Target, sporulation protein YabP from a Bacillota bacterium: MENKLKVEEHHRLVLVDREQMEVSGVQGVVNFDDQEIVVETNRGILKITGSDLHIKHLDLEAGKMEVEGLFAALEYSQSPGAKGKGLLGRLFR

Starting antibody Fv: VH: EVQLVESGGNLVQPGGSLRLSCEVSGFTISDFTVSWVRQAPGQGLEWLSIIWRSGRIHYAESVKDRFTISRPDSKNTLYLQMNSLRAEDTGTYFCARSDFDRNNYGIVWGQGTTVTVSS VL: DIQMTQSPSSLSASVGDRVTITCQASQDIDNLLNWYQQKPGKAPKLLIYGASNLHTGVSSKFSGSGSGTHFTLTISSLQPEDIATYYCQQLSQNGYSFGGGTKVEIK

Computed backbone of the complex, before any changes:
Amino acid sequence: MENKLKVEEHHRLVLVDREQMEVSGVQGVVNFDDQEIVVETNRGILKITGSDLHIKHLDLEAGKMEVEGLFAALEYSQSPGAKGKGLLGRLFR
Amino acid sequence: EVQLVESGGNLVQPGGSLRLSCEVSGFTISDFTVSWVRQAPGQGLEWLSIIWRSGRIHYAESVKDRFTISRPDSKNTLYLQMNSLRAEDTGTYFCARSDFDRNNYGIVWGQGTTVTVSS
Amino acid sequence: DIQMTQSPSSLSASVGDRVTITCQASQDIDNLLNWYQQKPGKAPKLLIYGASNLHTGVSSKFSGSGSGTHFTLTISSLQPEDIATYYCQQLSQNGYSFGGGTKVEIK
């Protein structure tokens, strides 16, 4: 039996000392490496930029992600409703 | 039905080049993260390269100056260009689709194509 | 890159035995670890994702535990169909790296 937790209705982001980040409302990972993490959230696509980034915790059933590193920038893209493979690639290239 | 089919494996001499293809069906390749993984005879799995859904690319240190991964927009195909081949590159090469969508990190594998680097 | 070390490299056990395989990461990967089963001549099959979550359609005889740098895969009652090589894979940083594998055989 698949037992889904109640999906977060809110997208929350908590950043501590520019070194630790907790994110809710996460629906999927678009990419990640030590300089850039891009995730789909219930409020749009979020791009996280920094150095020495790594994911400490990922629970897509609960929609939660924890990241460590040195964070430099956070950027939301425009509406995800205009999706196309070319559009997504252009927004984050 | 989701399928990944690798091709292009062959016998090549050290220092040679080879291009592998992975034709996919049942999905649009640019909507997913795709990777190349190899397995030497009788050995374990070794991750080689990845193209994320965004198009961002990373390589394992062992191949980063010799191998090039690509996913041309006009084709539903993943490629691996392998240059300066060494005996250590001998093995079965798998393409794999992974996603980080809600509720799974599913990986769908192809059946592999065999590369032999030998004098 | 994060290095993944599996132990043992091989094991032999009797039908019905409880089997435990371990995997260690060179740095903290929290729960970002998958376990795979690979039978000869076949592509790997996902068993456990996120360290402890059973993949759809996989027998509940398989279980995973651990976080941080130390992880285990347990087969509660080994059967002939479980003869395979098992791999861990980290998903925390810079793509996917695998452990060296554990070959499991029946005595």

The site centred on two stretches of the target. V26 to E36 offered exposed strand backbone, the hydrophobic V29, V30 and F32, and the acidic D33 and E36, and faced the heavy chain. H54 to E61 faced the light chain and part of CDR-H3. Binder residues carry H: or L: for the heavy or light chain, target residues have no prefix, and numbering is sequential along each chain. Nothing here was made or assayed, so all structures and binding effects are computed predictions.

By the model's reckoning, H:W52L + H:R102D + L:N31L was a weaker binder than the starting design. H:W52 in CDR-H2 had rested against V30, N31 and F32, while H:R102 in CDR-H3 paired backbones with Q27 and L:N31 grazed K56 to L58. The mutant could not be placed reliably on the target, so its contacts were unknown and no single change could be blamed.

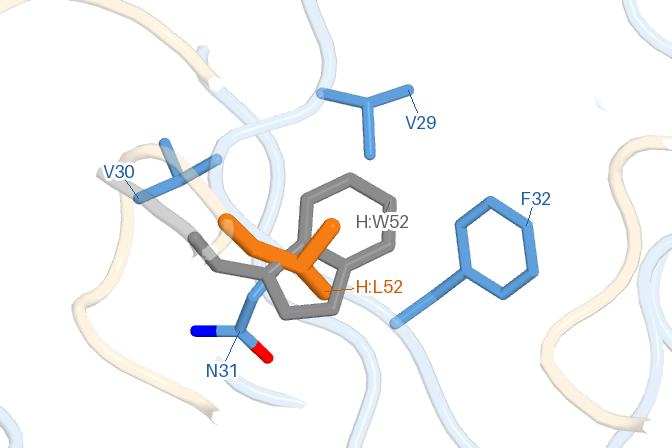
H:W52L beside V29 to F32, with the mutant laid onto the earlier pose, the old side chain gray, the new one orange and target residues blue. Here and below, any dashes link polar atoms that lie close in one sampled model; only those that persist from model to model count as bonds in the text.

H:D101R appeared highly beneficial to predicted binding and became the best design so far. Both side chains at this CDR-H3 position only brushed Q27, G28 and L60, but the arginine also approached E40, and neighbouring H:R102 gained a salt bridge to E9. Replacing a negative charge with a positive one near these glutamates may have helped, although the direct contacts hardly explained so large an effect.

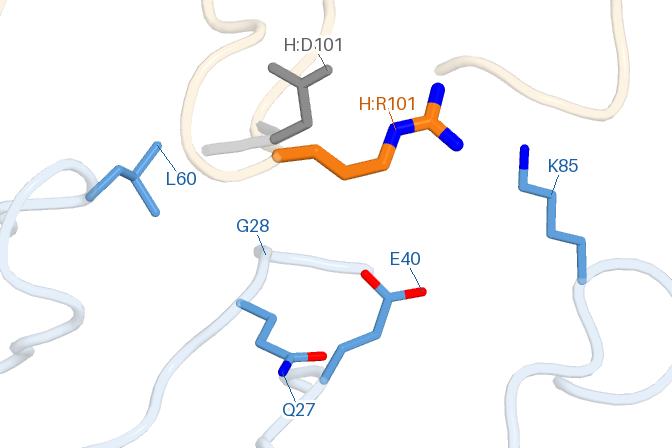
H:D101R with Q27, G28, E40, L60 and K85.

With H:R53V + H:S54G + L:D30G in place, the binder was predicted to hold the target better, and all three changes were carried forward. H:V53 stayed against V30 but gave up the arginine's salt bridge to E40 and its hydrogen bonds to V29 and V30. H:G54 traded the serine's bond to N31 for backbone pairing with V30, the backbones of H:G55 and H:R56 bonded to N31, and H:W52 reached V29. Smaller side chains may have let CDR-H2 settle along the strand. Meanwhile L:G30 lost the aspartate's bond to H57, and H:R102 let go of E9 and Q27. The individual contributions could not be separated.

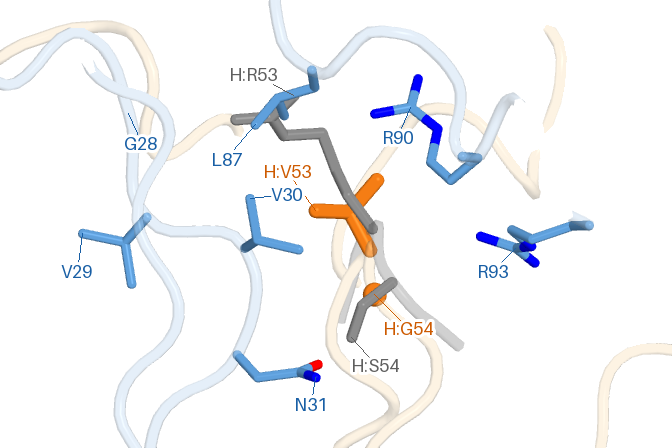
H:R53V + H:S54G near G28 to N31, L87, R90 and R93.

Following L:N31E, the target was expected to be bound about as well as by the best design so far, and the change was not kept. Glutamate at this CDR-L1 position preserved both the backbone pairing with K56 and the hydrogen bond to H57, though it lay less closely against that histidine. Either polar side chain seemed adequate.

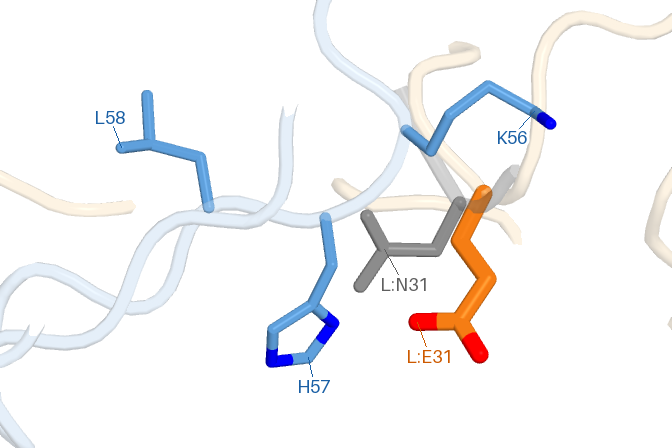
L:N31E with K56, H57 and L58.

The prediction was that H:R102V + L:S92I greatly weakened binding. L:S92 in CDR-L3 had bonded to the I55 backbone through both its own backbone and its hydroxyl. Isoleucine lost those bonds and leaned on H54 and K56 instead. H:V102 actually made more contact than the arginine then did, meeting Q27 and L60, but H:W52 and H:G54 came away from V30. That pattern cast suspicion on L:S92I without isolating it.

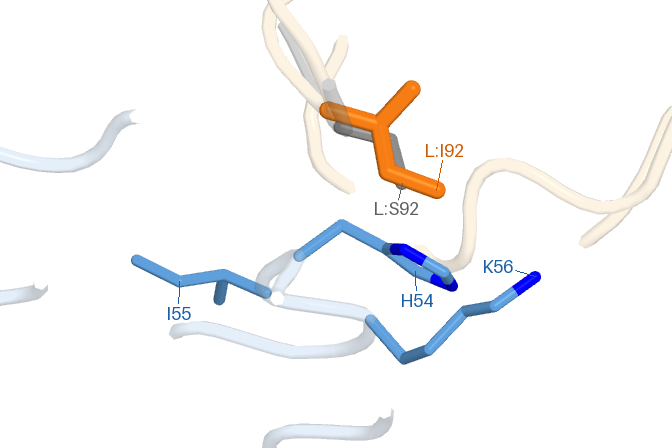
L:S92I with H54, I55 and K56.

The model rated H:V34M + L:L91I + L:Y96W about level with the best design so far, which stayed in place. Neither residue at H:34 in CDR-H1 engaged the target, and both at L:91 only skimmed F32. Tryptophan at L:96 in CDR-L3 lost the tyrosine's contact with F32 and its hydrogen bond to that backbone, suggesting that these were dispensable or compensated.

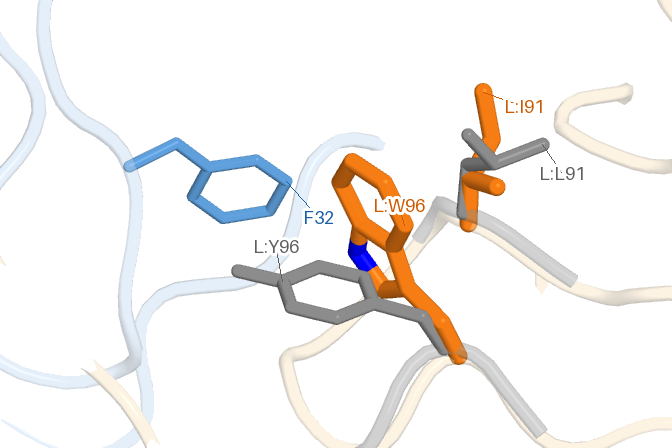
L:Y96W + L:L91I beside F32.

H:W52N appeared detrimental to binding in the model and was dropped. The tryptophan had spanned V29 to F32 and bonded to the F32 backbone, whereas asparagine kept only the N31 contact and bonded to D33. H:G54, H:G55 and H:R56 lost their backbone bonds to the strand, with H:V53 picking one up at N31. The broad indole ring probably both covered the hydrophobic patch and held the loop in register.

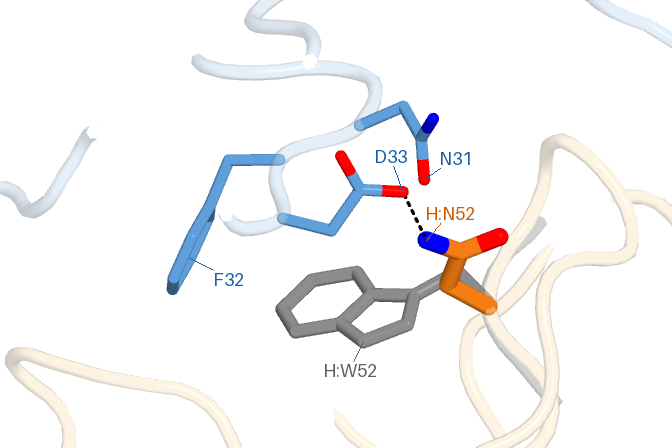
H:W52N with N31, F32 and D33, the old binder laid onto the new pose.

A binder carrying H:G54A plausibly bound the target much the same, by prediction, so glycine stayed. Alanine kept the backbone pairing with V30 and added side-chain contact there, while CDR-H3 contacts shifted a little. The position evidently had room for a methyl group but no clear need of one.

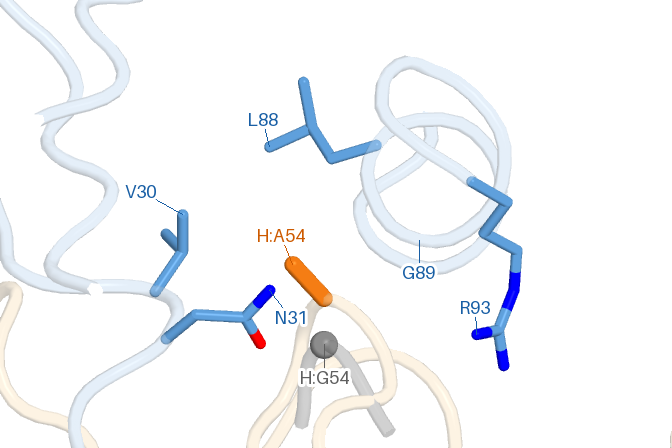
H:G54A with V30, N31, L88, G89 and R93.

After H:R56H + L:L91W + L:Q93G, predicted binding was on a par with the best design so far, and none of the changes was kept. Histidine at H:56 in CDR-H2 replaced the salt bridges to D33 and E36 with hydrogen bonds and retained the backbone bond to N31, so a polar partner may have sufficed for these acids. In CDR-L3, L:W91 reached L58, L:G93 gave up D52 and H54, and L:Y96 left F32. Gains and losses could have cancelled.

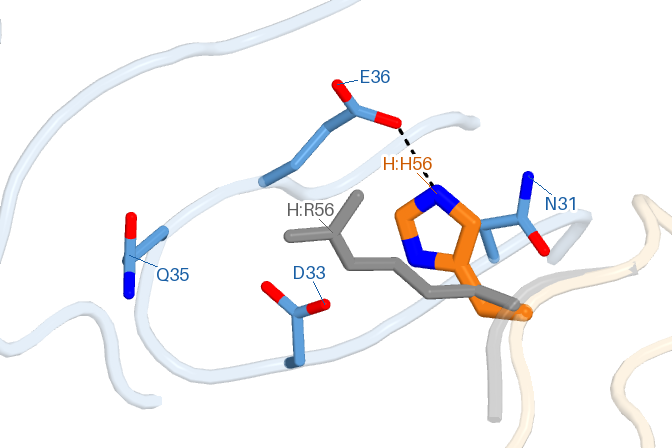
H:R56H with N31, D33, Q35 and E36.

The computed verdict was that H:W52H + H:R56H + L:N94H weakened binding sharply. The pose shifted. H:H52 still bonded to the F32 backbone but lay against D33 rather than V29 to F32, H:H56 lost N31 and E36, and L:H94 in CDR-L3 lost the asparagine's hold on D33 and D34. Since H:R56H had been tolerated in another mutant and H:W52N had not, removing the tryptophan was the likeliest cause.

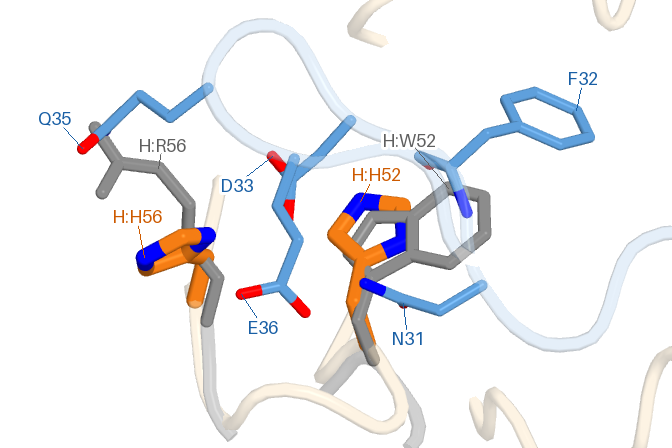
H:R56H + H:W52H with N31 to D33, Q35 and E36, the old binder laid onto the new pose.

As modelled, H:W52M + H:R56Y + H:H58N was a far weaker binder than the best design so far. Methionine reached N31 and F32, but missed V29 and V30 and could not supply the indole's hydrogen bond. H:Y56 lay along N31 to D33 without the salt bridges, and H:N58 lost a marginal contact with D33. Hydrophobicity alone did not seem to replace the tryptophan, though the accompanying changes clouded that inference.

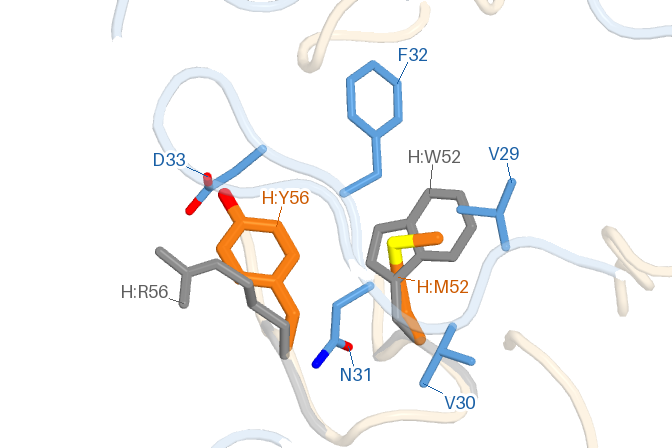
H:R56Y + H:W52M with V29 to D33, the old binder laid onto the new pose.

H:I107V + L:N94H was predicted to benefit binding and became the best design so far. Neither residue at H:107 in CDR-H3 engaged the target, and L:H94 lay against D33 and D34 without the asparagine's bond to the D34 backbone. These local contacts did not explain the improvement. Elsewhere, H:R102 regained E9 and Q27 as H:N103 left D59, so CDR-H3 may have been repositioned indirectly by either change.

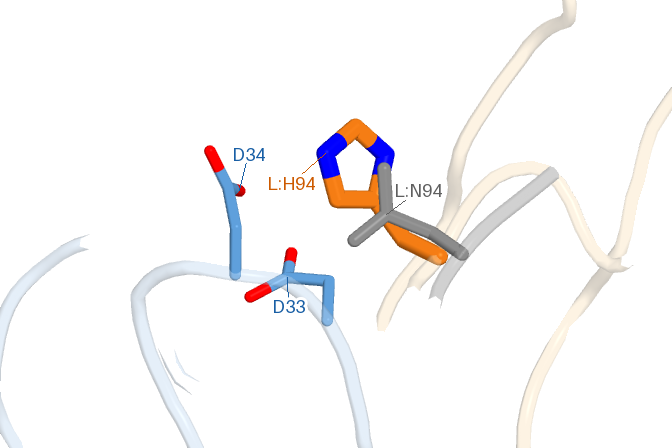
L:N94H with D33 and D34.

With H:W52N + L:I29V + L:S92I, the binder was expected to bind the target far worse. H:N52 touched only N31, and H:V53 and H:G54 lost their backbone pairing with V30. L:I92 again exchanged the I55 hydrogen bonds for contact with H54 and K56, while L:29 in CDR-L1 remained peripheral. Loosening both target strands at once could account for the size of the predicted loss.

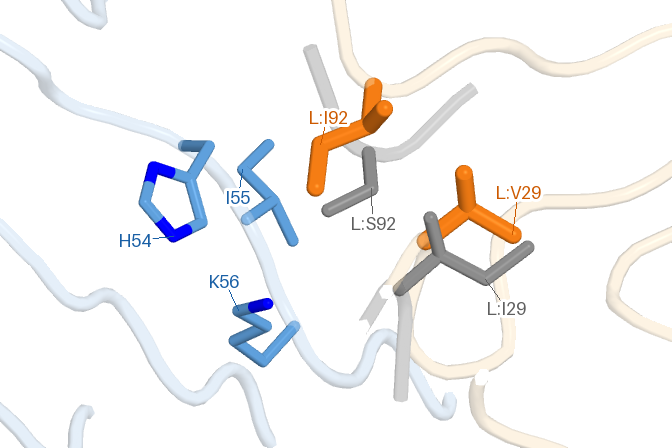
L:S92I + L:I29V with H54, I55 and K56.

Following H:R102S, the model had the target bound worse than by the best design so far. The arginine had formed a salt bridge with E9, paired backbones with Q27, bonded to the A62 backbone and touched G63. Serine merely grazed L60, and new contacts from H:N103 and H:Y105 did not make up the difference. Length and positive charge probably both mattered, consistent with the earlier aspartate and valine mutants, although the arginine's contacts had varied between designs.

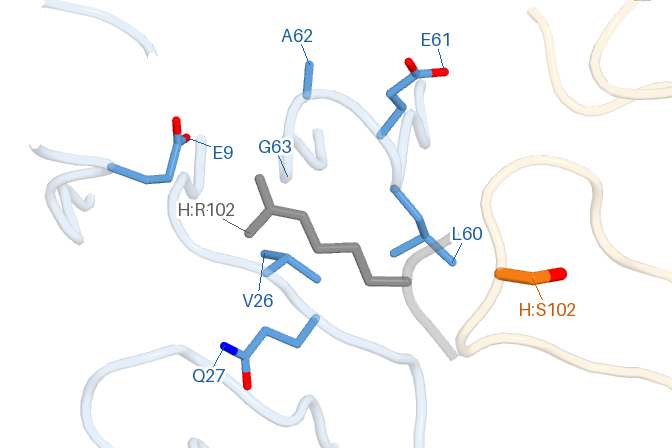
H:R102S with E9, V26, Q27 and L60 to G63.

The prediction for H:N103S was that it left binding essentially unchanged, and it was not adopted. The asparagine in CDR-H3 had paired backbones with L60, while serine bonded to E61 through both backbone and side chain. Framework residue L:Y49 lost some contact with E61. One polar attachment to this loop seemed to substitute for another.

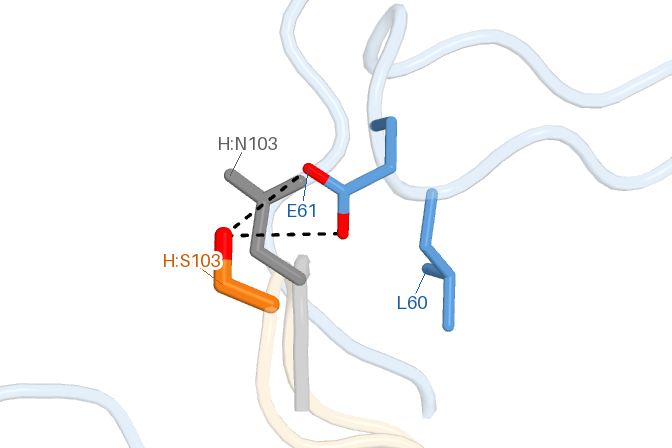
H:N103S with L60 and E61.

By the model's estimate, H:D31R + L:D28S was about as good a binder as the best design so far, which was retained. Reversing the charge at H:31 in CDR-H1 removed a salt bridge to R90, and H:R101 lost contact with L91. L:S28 in CDR-L1 kept the backbone bond to K56, which needed no particular side chain. The helix around R90 therefore looked like a minor contributor.

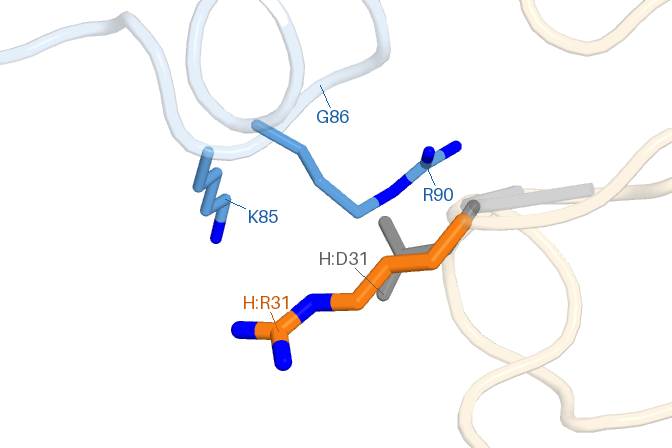
H:D31R with K85, G86 and R90.

L:S92R appeared harmful to predicted binding and was discarded. Arginine bonded to H54 and lay against it, but lost the serine's bonds to the I55 backbone. Across the interface, H:W52 lost V29, V30 and its bond to F32. As in the isoleucine mutants, a larger side chain seemed to prevent close approach to I55 and disturb the heavy chain's fit as well.

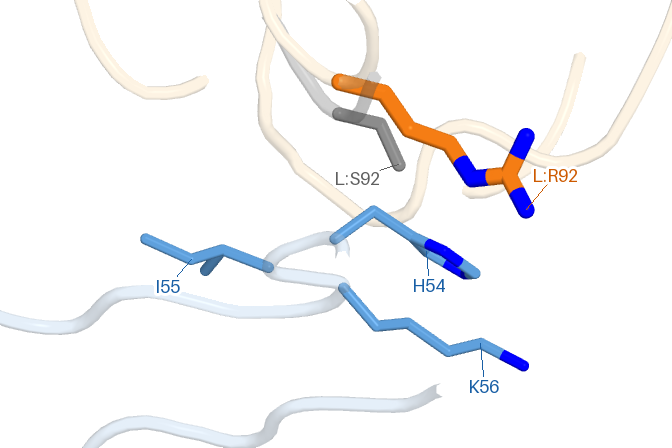
L:S92R with H54, I55 and K56.

With H:G54Q + H:R56I + H:R101Y in place, the binder was predicted to hold the target less well, and the changes were dropped. H:Q54 kept the backbone bonds to V30 and N31. H:I56 still touched D33 and E36, but offered these acids neither charge nor hydrogen bonds. H:R101 had rested on L87 and L91, close to the like-charged R90, whereas tyrosine spread over Q27, G28, V30, K85 and G86 and bonded to E40. Its broader contact did not rescue the mutant, perhaps because both arginines were gone.

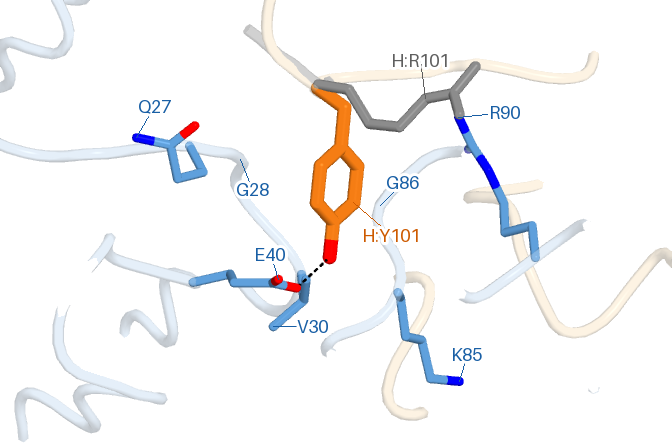
H:R101Y with Q27, G28, V30, E40, K85, G86 and R90.

The best design overall carried H:R53V + H:S54G + H:D101R + H:I107V + L:D30G + L:N94H. It had a confidently modelled interface and was predicted to bind far better than the start.

Final sequence: VH: EVQLVESGGNLVQPGGSLRLSCEVSGFTISDFTVSWVRQAPGQGLEWLSIIWVGGRIHYAESVKDRFTISRPDSKNTLYLQMNSLRAEDTGTYFCARSDFRRNNYGVVWGQGTTVTVSS VL: DIQMTQSPSSLSASVGDRVTITCQASQDIGNLLNWYQQKPGKAPKLLIYGASNLHTGVSSKFSGSGSGTHFTLTISSLQPEDIATYYCQQLSQHGYSFGGGTKVEIK

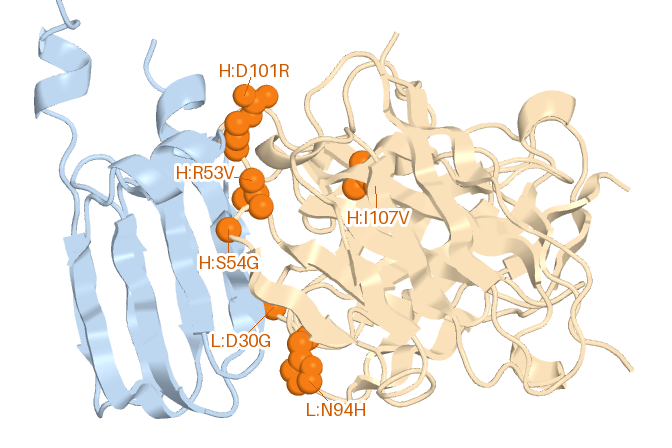
The final complex, with the target pale blue, the binder pale orange and side chains that differ from the start as orange spheres.

The predictions favored a binder that met both target strands backbone to backbone. Along V29 to F32, that meant tryptophan at H:52, for its broad surface and hydrogen bond, beside a compact turn with valine at H:53 and glycine or alanine at H:54. H:F100 also paired with V29 throughout the comparison of start and finish, but was never varied. Along I55 to L58, they favored the small serine at L:92, with asparagine or glutamate at L:31 bonding to H57.

They also favored arginines in CDR-H3. H:D101R was the only predicted gain isolated to a single change, and H:R102 reached E9 and Q27. D33 and E36 seemed best served by arginine or histidine at H:56. H:103 tolerated serine, and the R90 salt bridge and L:Y96 contact appeared optional. The changes to avoid were replacing H:W52, enlarging L:S92, shortening H:R102 and restoring the acid at H:101, with weaker evidence against a hydrophobic residue at H:56.